Fitting an antibody to a DUF4926 protein

A glutamate sits on a strand amid valines and phenylalanines, a charge in otherwise greasy company. Loops with more acidic residues border the patch. This is our site on the DUF4926 domain-containing protein from Verrucomicrobiota, and the binder is an antibody Fv.

Target sequence: MIEDLACVRLKRSIAPYPIPVGTTGAVVMVYDADPPGYEVEFFDNEGQTIQDPQTRQFTFTLMEEDLEVIP

Starting design: VH: QVQLVESGPALVKPTQTLTLTCSFSGFPLSFPNLGVSWIRQPPGKALEWLALIFGNDVKSYSSSLKTRLTISKDTSKSQVVLTMTNMDPVDTATYYCARSLLLRYLGVLAMKLWGRGTLVTVSS VL: QPVLTQPPSASGTPGQRVTISCSGSSSKILSNGVSWYQQVPGTAPKLLIYGNDKRASGVPDRFSGSKSATSASLAISGLQSEDEADYYCAALEDILTAVPVFGGGTKLTVL

Predicted structure:
């Protein structure tokens, strides 16, 4: 289980999300579910939040298996 | 385990320069949105944020104190260093360092992990 | 004038609900996410709430946060004696430079 505010890296591509594998981000919310879901804000190399240009969303729902925790 | 530990405690005289070191462990300070802040608290008074350095070496300072503050890091030693010039008795406080995460979409700088604090006393 | 203003004190009895307010000197400070910290005397602050209403892990669900256009609030339901502490709101004053500010703090007494 990943904690809120954890730094993470995307392990695999999740269609239709426009987030490349290896992109870093942070967990902004943990959904109370079984298994738990995670809302993640991803950053570009300059530290700016990545927005989906089509949906305009700034956060993405992912599962633990999609994420590598960076300590 | 992730932790931060401030150097000190310290006793300095008025006009001297304070140097504080935050030794951190269990995380790399290498991401542009992850940094270390310094915060102080005079006895019986409110928290006051002082400075922040990010993993990409971008820095920010309290506007009222910026002429007296310098923050730096040595990633190879896992240390963040704060210097504060021209110390005065009103600067007597507990000084904390804190792991700080910038979430630009939420508009938040979250300080989830803090050191235990170190007392700095300024007296003649 | 302080950028974030909190009442200096608050009180309640066990089992009650109490709220602590945080108001900004301008509407712009509250456009950023508000965080709340608890500080038990003699200890470092502990993050309770971030992004107005998101509870940090390990924080009991009797703590909640909310924000309106003019103020932010921390609510503590089912008040307990261990909730006696100082509470600080915080927000980014400048998101581009990541400059935060703390409120003046509220001392909560559990009677």
């Amino acid at each position: 289980m990943i904690e809120d505010l954890a730094c993470v890296r995307l392990k695999r591509s999740i269609a239709p999300y426009p987030i490349p594998v290896g992109t870093t981000g942070a967990v902004v919310m943990v959904y109370d579910a079984d298994p738990p879901g995670y809302e993640v804000e991803f950053f570009d190399n300059e530290g700016q939040t990545i927005q989906d240009p089509q949906t305009r969303q700034f956060t993405f729902t992912l599962m633990e298996e999609d994420l590598e925790v960076i300590p | 385990q992730v932790q931060l530990v401030e150097s000190g405690p310290a006793l300095v005289k008025p006009t001297q320069t304070l140097t504080l070191t935050c030794s951190f462990s269990g995380f790399p300070l290498s991401f542009p949105n992850l940094g270390v802040s310094w915060i102080r608290q005079p006895p019986g008074k409110a928290l006051e944020w002082l400075a922040l350095i990010f993993g990409n070496d971008v820095k920010s300072y309290s506007s009222s104190l910026k002429t007296r503050l310098t923050i730096s890091k040595d990633t190879s030693k896992s240390q963040v260093v704060l210097t504060m010039t021209n110390m005065d008795p009103v600067d007597t406080a507990t000084y904390y360092c804190a792991r700080s995460l910038l979430l630009r979409y939420l508009g938040v700088l979250a300080m989830k992990l803090w050191g235990r604090g170190t007392l700095v006393t300024v007296s003649s | 004038q302080p950028v974030l203003t909190q009442p200096p004190s608050a009180s309640g009895t066990p089992g009650q609900r109490v709220t602590i307010s945080c108001s900004g000197s301008s509407s712009k400070i509250l456009s950023n996410g508000v965080s709340w910290y608890q500080q038990v005397p003699g200890t470092a602050p502990k993050l309770l709430i971030y992004g107005n209403d998101k509870r940090a892990s390990g924080v009991p669900d009797r703590f909640s946060g909310s924000k309106s256009a003019t103020s932010a609030s921390l609510a503590i339901s089912g008040l307990q004696s261990e909730d006696e502490a100082d509470y600080y709101c915080a927000a980014l004053e400048d998101i581009l430079t990541a400059v935060p500010v703390f409120g003046g703090g509220t001392k909560l007494t559990v009677l």

All structures and outcomes here are computed, not measured, and may be mistaken. Binder residues are marked VH or VL, and unmarked residues are the target's. Numbering runs sequentially along each chain.

Problem: VH Pro32 rests on Gly47, VH Asn33 touches Phe43 and hydrogen-bonds to the Gly47 backbone, and VH Arg99 grazes Leu5, Cys7 and Pro71. What does VH P32Y/N33T/R99Y do?

Solution: It is expected to hurt badly. No reliable pose emerges, so contacts cannot explain why.

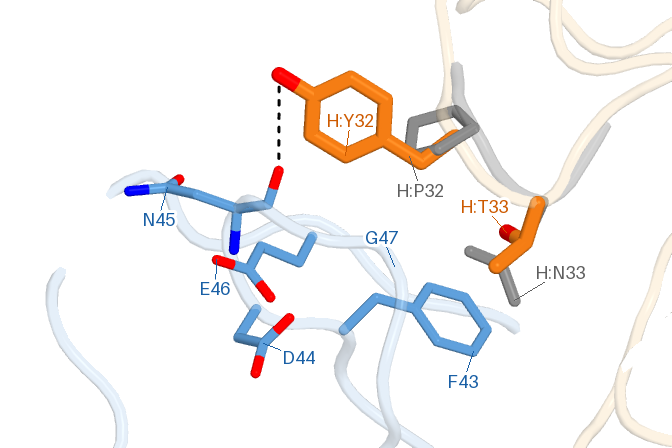
VH P32Y/N33T near Phe43 and Gly47, with old side chains gray, new ones orange and target residues blue. Throughout, dashed lines are the polar contacts of just the one model drawn; the description keeps to bonds found in a majority of the models.

Problem: VH Pro32 lies against Gly47, and VH Leu34 just reaches Cys7. How does VH P32L/L34F fare?

Solution: This variant is inferior by the score. VH Leu32 spreads over Asn45, Glu46 and Gly47, and VH Phe34 meets Cys7, but VH Ala110 leaves Leu5. The added bulk may shift the fit.

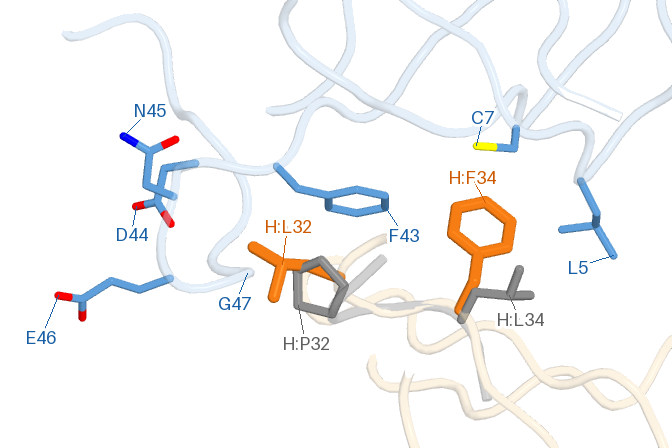
VH P32L/L34F with Cys7 and the loop through Gly47.

Problem: VH Leu101 covers Leu5 and Ala26, while VL Ser57 hydrogen-bonds to Asp4 through both backbone and side chain. What about VH L101I with VL S57N?

Solution: The pair is predicted to diminish binding. VH Ile101 loses Ala26, and VL Asn57 touches Glu3 but gives up the side-chain bond to Asp4. A short hydroxyl may suit that carboxylate better.

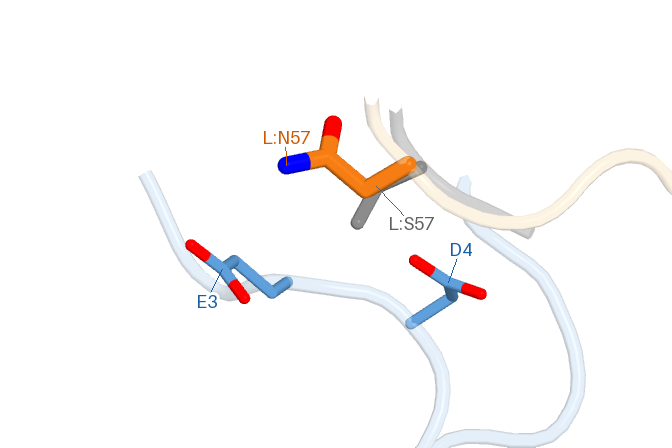
VL S57N beside Glu3 and Asp4.

Problem: VH Pro28 sits on Ile70, VH Pro32 on Gly47, and VH Asn33 on Phe43 and Gly47. What follows from VH P28S/P32G/N33Q?

Solution: A weaker binder is expected. VH Gln33 keeps the old contacts, but VH Ser28 leaves Ile70 and VH Gly32 holds nothing steadily. Removing both prolines may loosen CDR-H1.

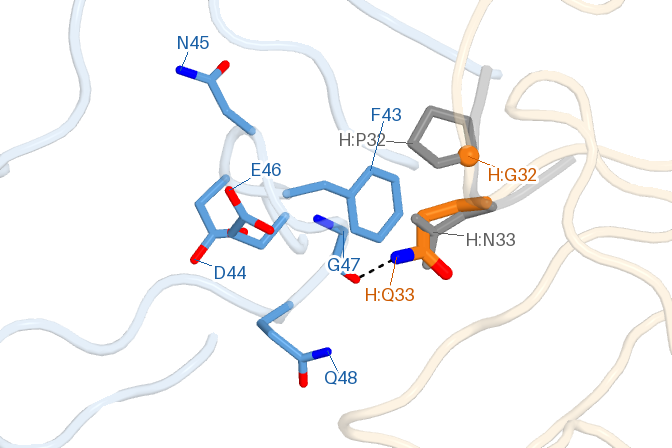
VH P32G/N33Q near Phe43 and Gly47.

Problem: VH Leu103 contacts Val28, Glu41 and Phe43, and VH Ala110 contacts Leu5. VL Tyr50 spans Asp4, Leu5 and Val28, and VL Arg55 brushes Asp4. What happens with VH L103V/A110L and VL Y50H/R55Y?

Solution: The set is predicted to be neutral, and the start remains the best design so far. VH Val103, VH Leu110 and VL His50 all lean on Leu5. New contacts with Arg9, Asn45 and Pro71 may offset lost hydrogen bonds.

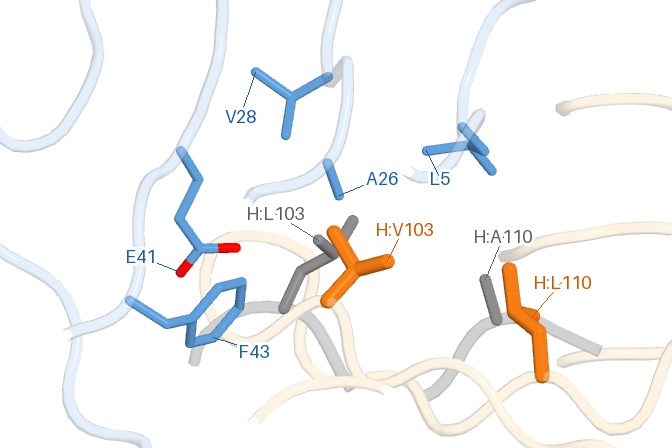
VH L103V/A110L with Leu5, Ala26, Val28 and Phe43.

Problem: VH Asn33 bonds to Gly47, VL Lys54 skims Val28, and VH Ser60 and VL Pro100 lack steady contacts. What comes of VH N33F/S60A with VL K54R/P100L?

Solution: These edits are predicted to boost binding, and all are kept. VH Phe33 lies across Thr24, Gly25 and Phe43, while VL Arg54 hydrogen-bonds to the Val28 backbone. Burying a ring on the strands plausibly repays the lost Gly47 bond, though no edit is tested alone.

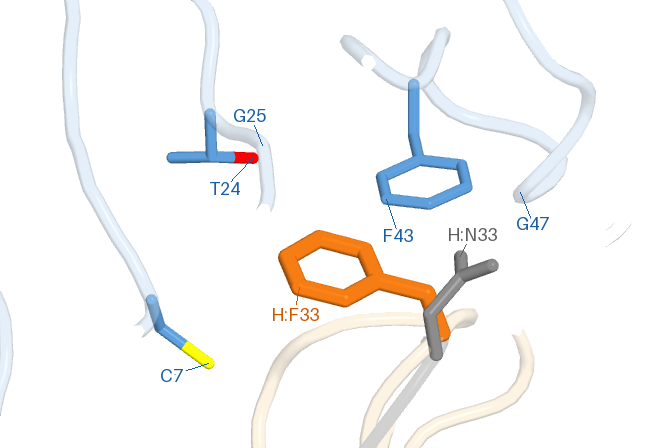
VH N33F with Thr24, Gly25, Phe43 and Gly47.

Problem: VH Pro28 still rests on Ile70, and VL Leu96 has no lasting target contact. Does VH P28S with VL L96S change anything?

Solution: The variant is superior by the score and becomes the best design so far. VH Ser28 only grazes Pro71, and VL Arg54 gains Met29. The contacts offer little explanation, especially as VH P28S also appeared in an inferior variant.

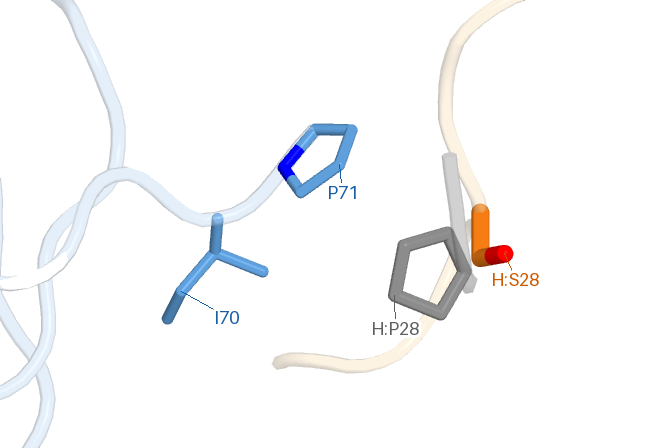
VH P28S beside Ile70 and Pro71.

Problem: VH Pro32 now touches Glu46 and Gly47, VH Phe54 has no steady partner, and VL Ala56 brushes Asp4. How does VH P32A/F54L with VL A56N compare?

Solution: It is predicted to be beneficial and is carried forward. VH Ala32 keeps Glu46, VH Phe33 adds Cys7, and VL Ser57 gains Glu3 and the Asp4 backbone, although VH Lys112 loses its Asp4 salt bridge. The edits may work by letting their neighbours settle.

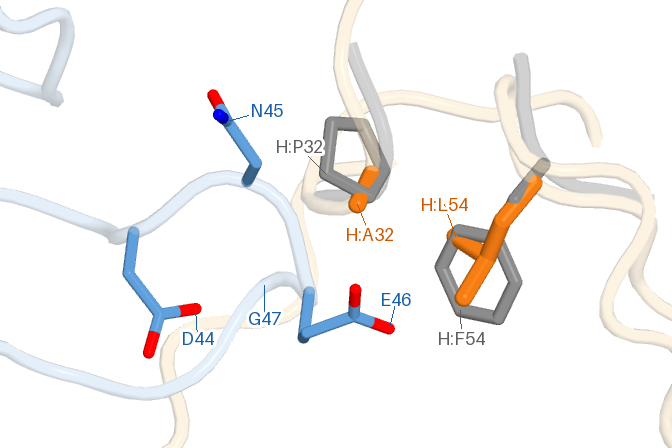
VH P32A/F54L with the loop from Asp44 to Gly47.

Problem: VL Arg54 bonds to the Val28 backbone, lies on Met29 and now forms a salt bridge with Glu39, while VH Leu54 makes no stable contact. What does VH L54W with VL R54K do?

Solution: It is expected to hurt. VL Lys54 merely skims Val28 and Met29, and VH Trp54 finds no partner. Arginine's longer reach and extra hydrogen-bond donors probably matter beyond its charge.

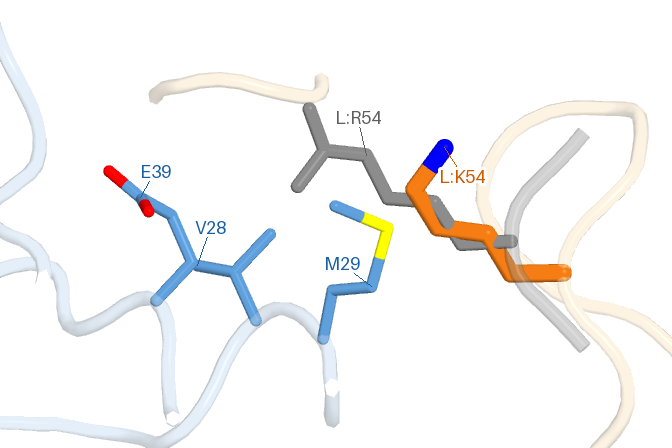
VL R54K with Val28, Met29 and Glu39.

Problem: VH Arg104 bonds to Glu41 and Gly47, and VH Ala110 touches Leu5. VH Arg99 grazes Cys7, Ile70 and Pro71, and VH Leu102 grazes Phe43. What about VH R99I/L102H/R104L/A110E?

Solution: This is predicted to be strongly deleterious, and no dependable pose results. Removing two positive charges and adding a negative one likely suits this acidic site poorly.

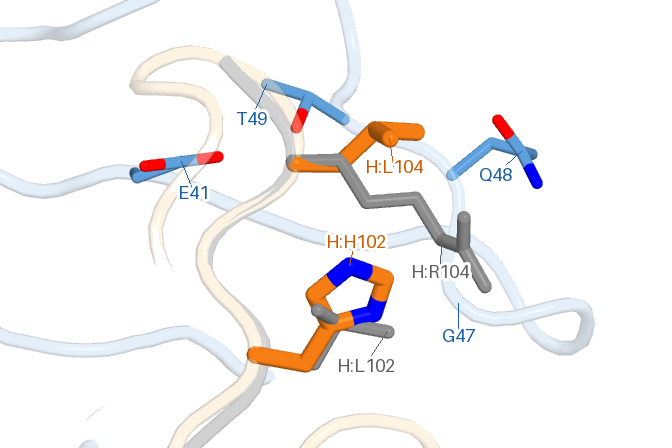
VH L102H/R104L laid onto the earlier design's pose, near Glu41, Gly47 and Gln48.

Problem: VH Tyr105 nestles among Glu41, Thr49, Phe58 and Thr59, VL Ser57 bonds to Asp4, and VH Arg99 lightly meets Cys7, Ile70 and Pro71. How does VH R99K/Y105S with VL S57R fare?

Solution: It is expected to be a much weaker binder. VH Ser105 hydrogen-bonds to Glu41 and VL Arg57 pairs with Glu3, but these gains apparently cannot replace the ring's packing and the Asp4 bonds.

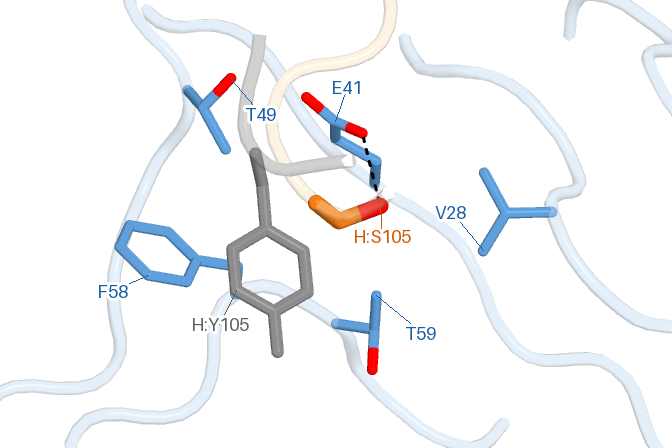
VH Y105S with Glu41, Thr49, Phe58 and Thr59.

Problem: VH Ala32 touches Glu46, and VL Arg54 engages Val28, Met29 and Glu39. What is the effect of VH A32Y with VL R54H?

Solution: Binding is predicted to diminish sharply. VH Tyr32 covers Asn45 through Gly47, while VL His54 retains only Met29. Both lost arginine contacts and bulk at VH 32 would fit the earlier results.

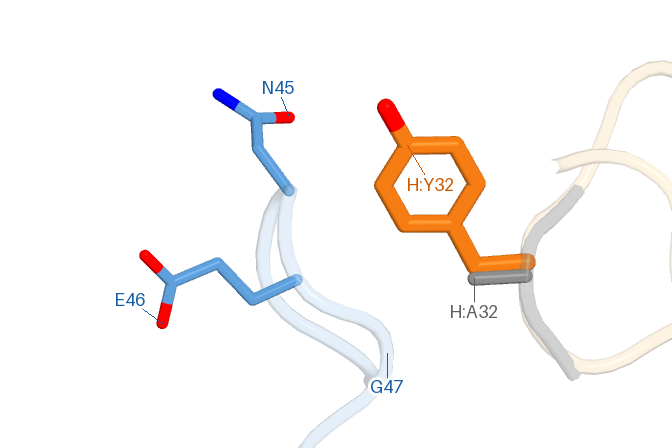
VH A32Y beside Asn45, Glu46 and Gly47.

Problem: VH Leu101 sits on Leu5 and VH Leu103 on Phe43, while VH Phe27 brushes Pro71 and VH Leu102 brushes Phe43. Where does VH F27L/L101I/L102N/L103I land?

Solution: It is far inferior by the score. VH Ile103 moves to Leu5 and Val28, VH Arg104 loses Gly47, and VH Tyr105 loses Thr49. Branching close to the backbone may help push CDR-H3 out of place.

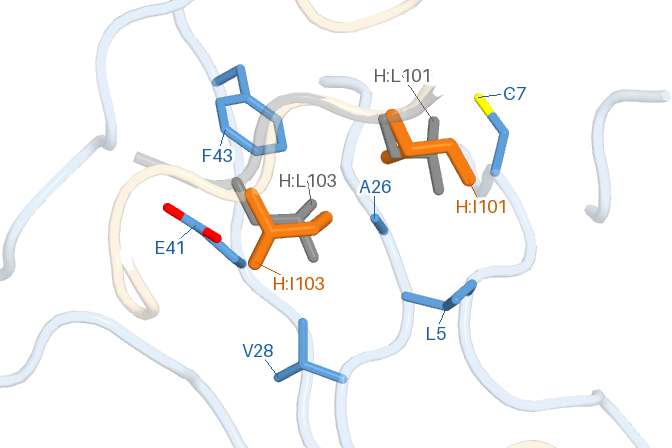
VH L101I/L103I with Leu5, Val28 and Phe43.

Problem: VH Phe27 skims Pro71, VH Phe31 covers Thr24 and Ile70, and VH Tyr105 meets Glu41, Thr49, Phe58 and Thr59. What does VH F27P/F31H/Y105R bring?

Solution: The edits are expected to hurt greatly. VH Pro27 meets Pro71 and VH His31 keeps the old partners. VH Arg105 forms a salt bridge with Glu41, but backbone bonds from VH 104 and 105 vanish, suggesting that charge pairing cannot replace loop geometry.

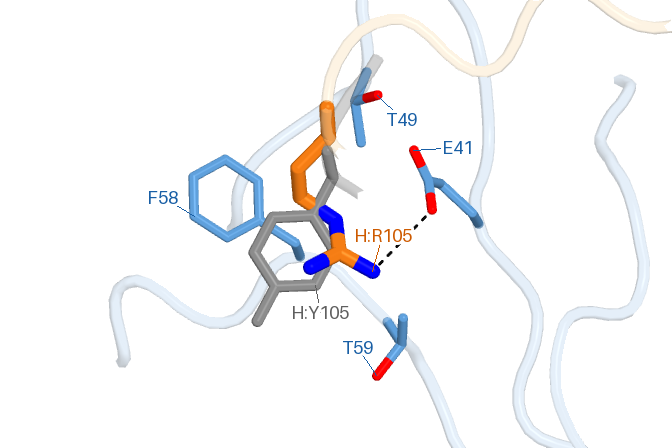
VH Y105R among Glu41, Thr49, Phe58 and Thr59.

Problem: VH Arg104 engages Glu41, Gly47 and Gln48, and VL Tyr50 covers Leu5 while bonding to Asp4 and Val28. How about VH R104G with VL Y50I?

Solution: A far weaker binder is expected. VH Gly104 keeps only the backbone bond to Glu41, and VL Ile50 hardly reaches Leu5. Either loss could contribute, although histidine at VL 50 was tolerated in an earlier combination.

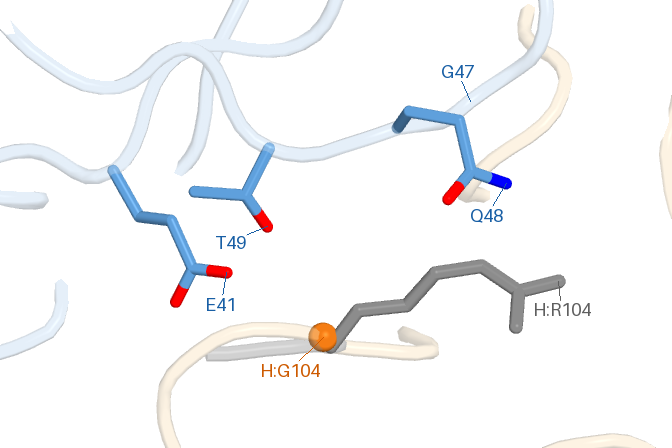
VH R104G near Glu41, Gly47 and Gln48.

The best design overall carries VH P28S/P32A/N33F/F54L/S60A and VL K54R/A56N/L96S/P100L. It is far superior to the start by the score, with a confidently predicted interface.

Final design: VH: QVQLVESGPALVKPTQTLTLTCSFSGFSLSFAFLGVSWIRQPPGKALEWLALILGNDVKAYSSSLKTRLTISKDTSKSQVVLTMTNMDPVDTATYYCARSLLLRYLGVLAMKLWGRGTLVTVSS VL: QPVLTQPPSASGTPGQRVTISCSGSSSKILSNGVSWYQQVPGTAPKLLIYGNDRRNSGVPDRFSGSKSATSASLAISGLQSEDEADYYCAALEDISTAVLVFGGGTKLTVL

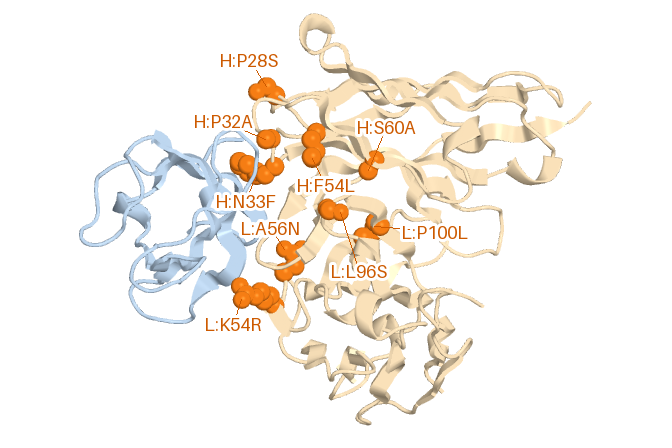
The final complex, with the target pale blue, the binder pale orange and side chains changed from the start as orange spheres.

What does this target want? The predictions favor hydrophobic cover on the strands: phenylalanines at VH 31 and 33 around Thr24, and leucines at VH 101, 103 and 106 on Leu5, Phe43 and Val28. They favor VH Arg104 and VH Tyr105, whose backbones bond to Glu41 while their side chains reach the nearby loops. The other acidic residues take polar partners: VH Lys112 at Glu3, VL Tyr50 and VL Ser57 at Asp4, and VL Arg54 at Glu39.

Because the edits came in groups, the warnings are tentative. The predictions favor keeping VH Arg99 and avoiding bulk at VH 32, isoleucine at VH 101, shorter side chains at VL 54, a more acidic CDR-H3, and any trade of the VH 105 ring for a polar contact.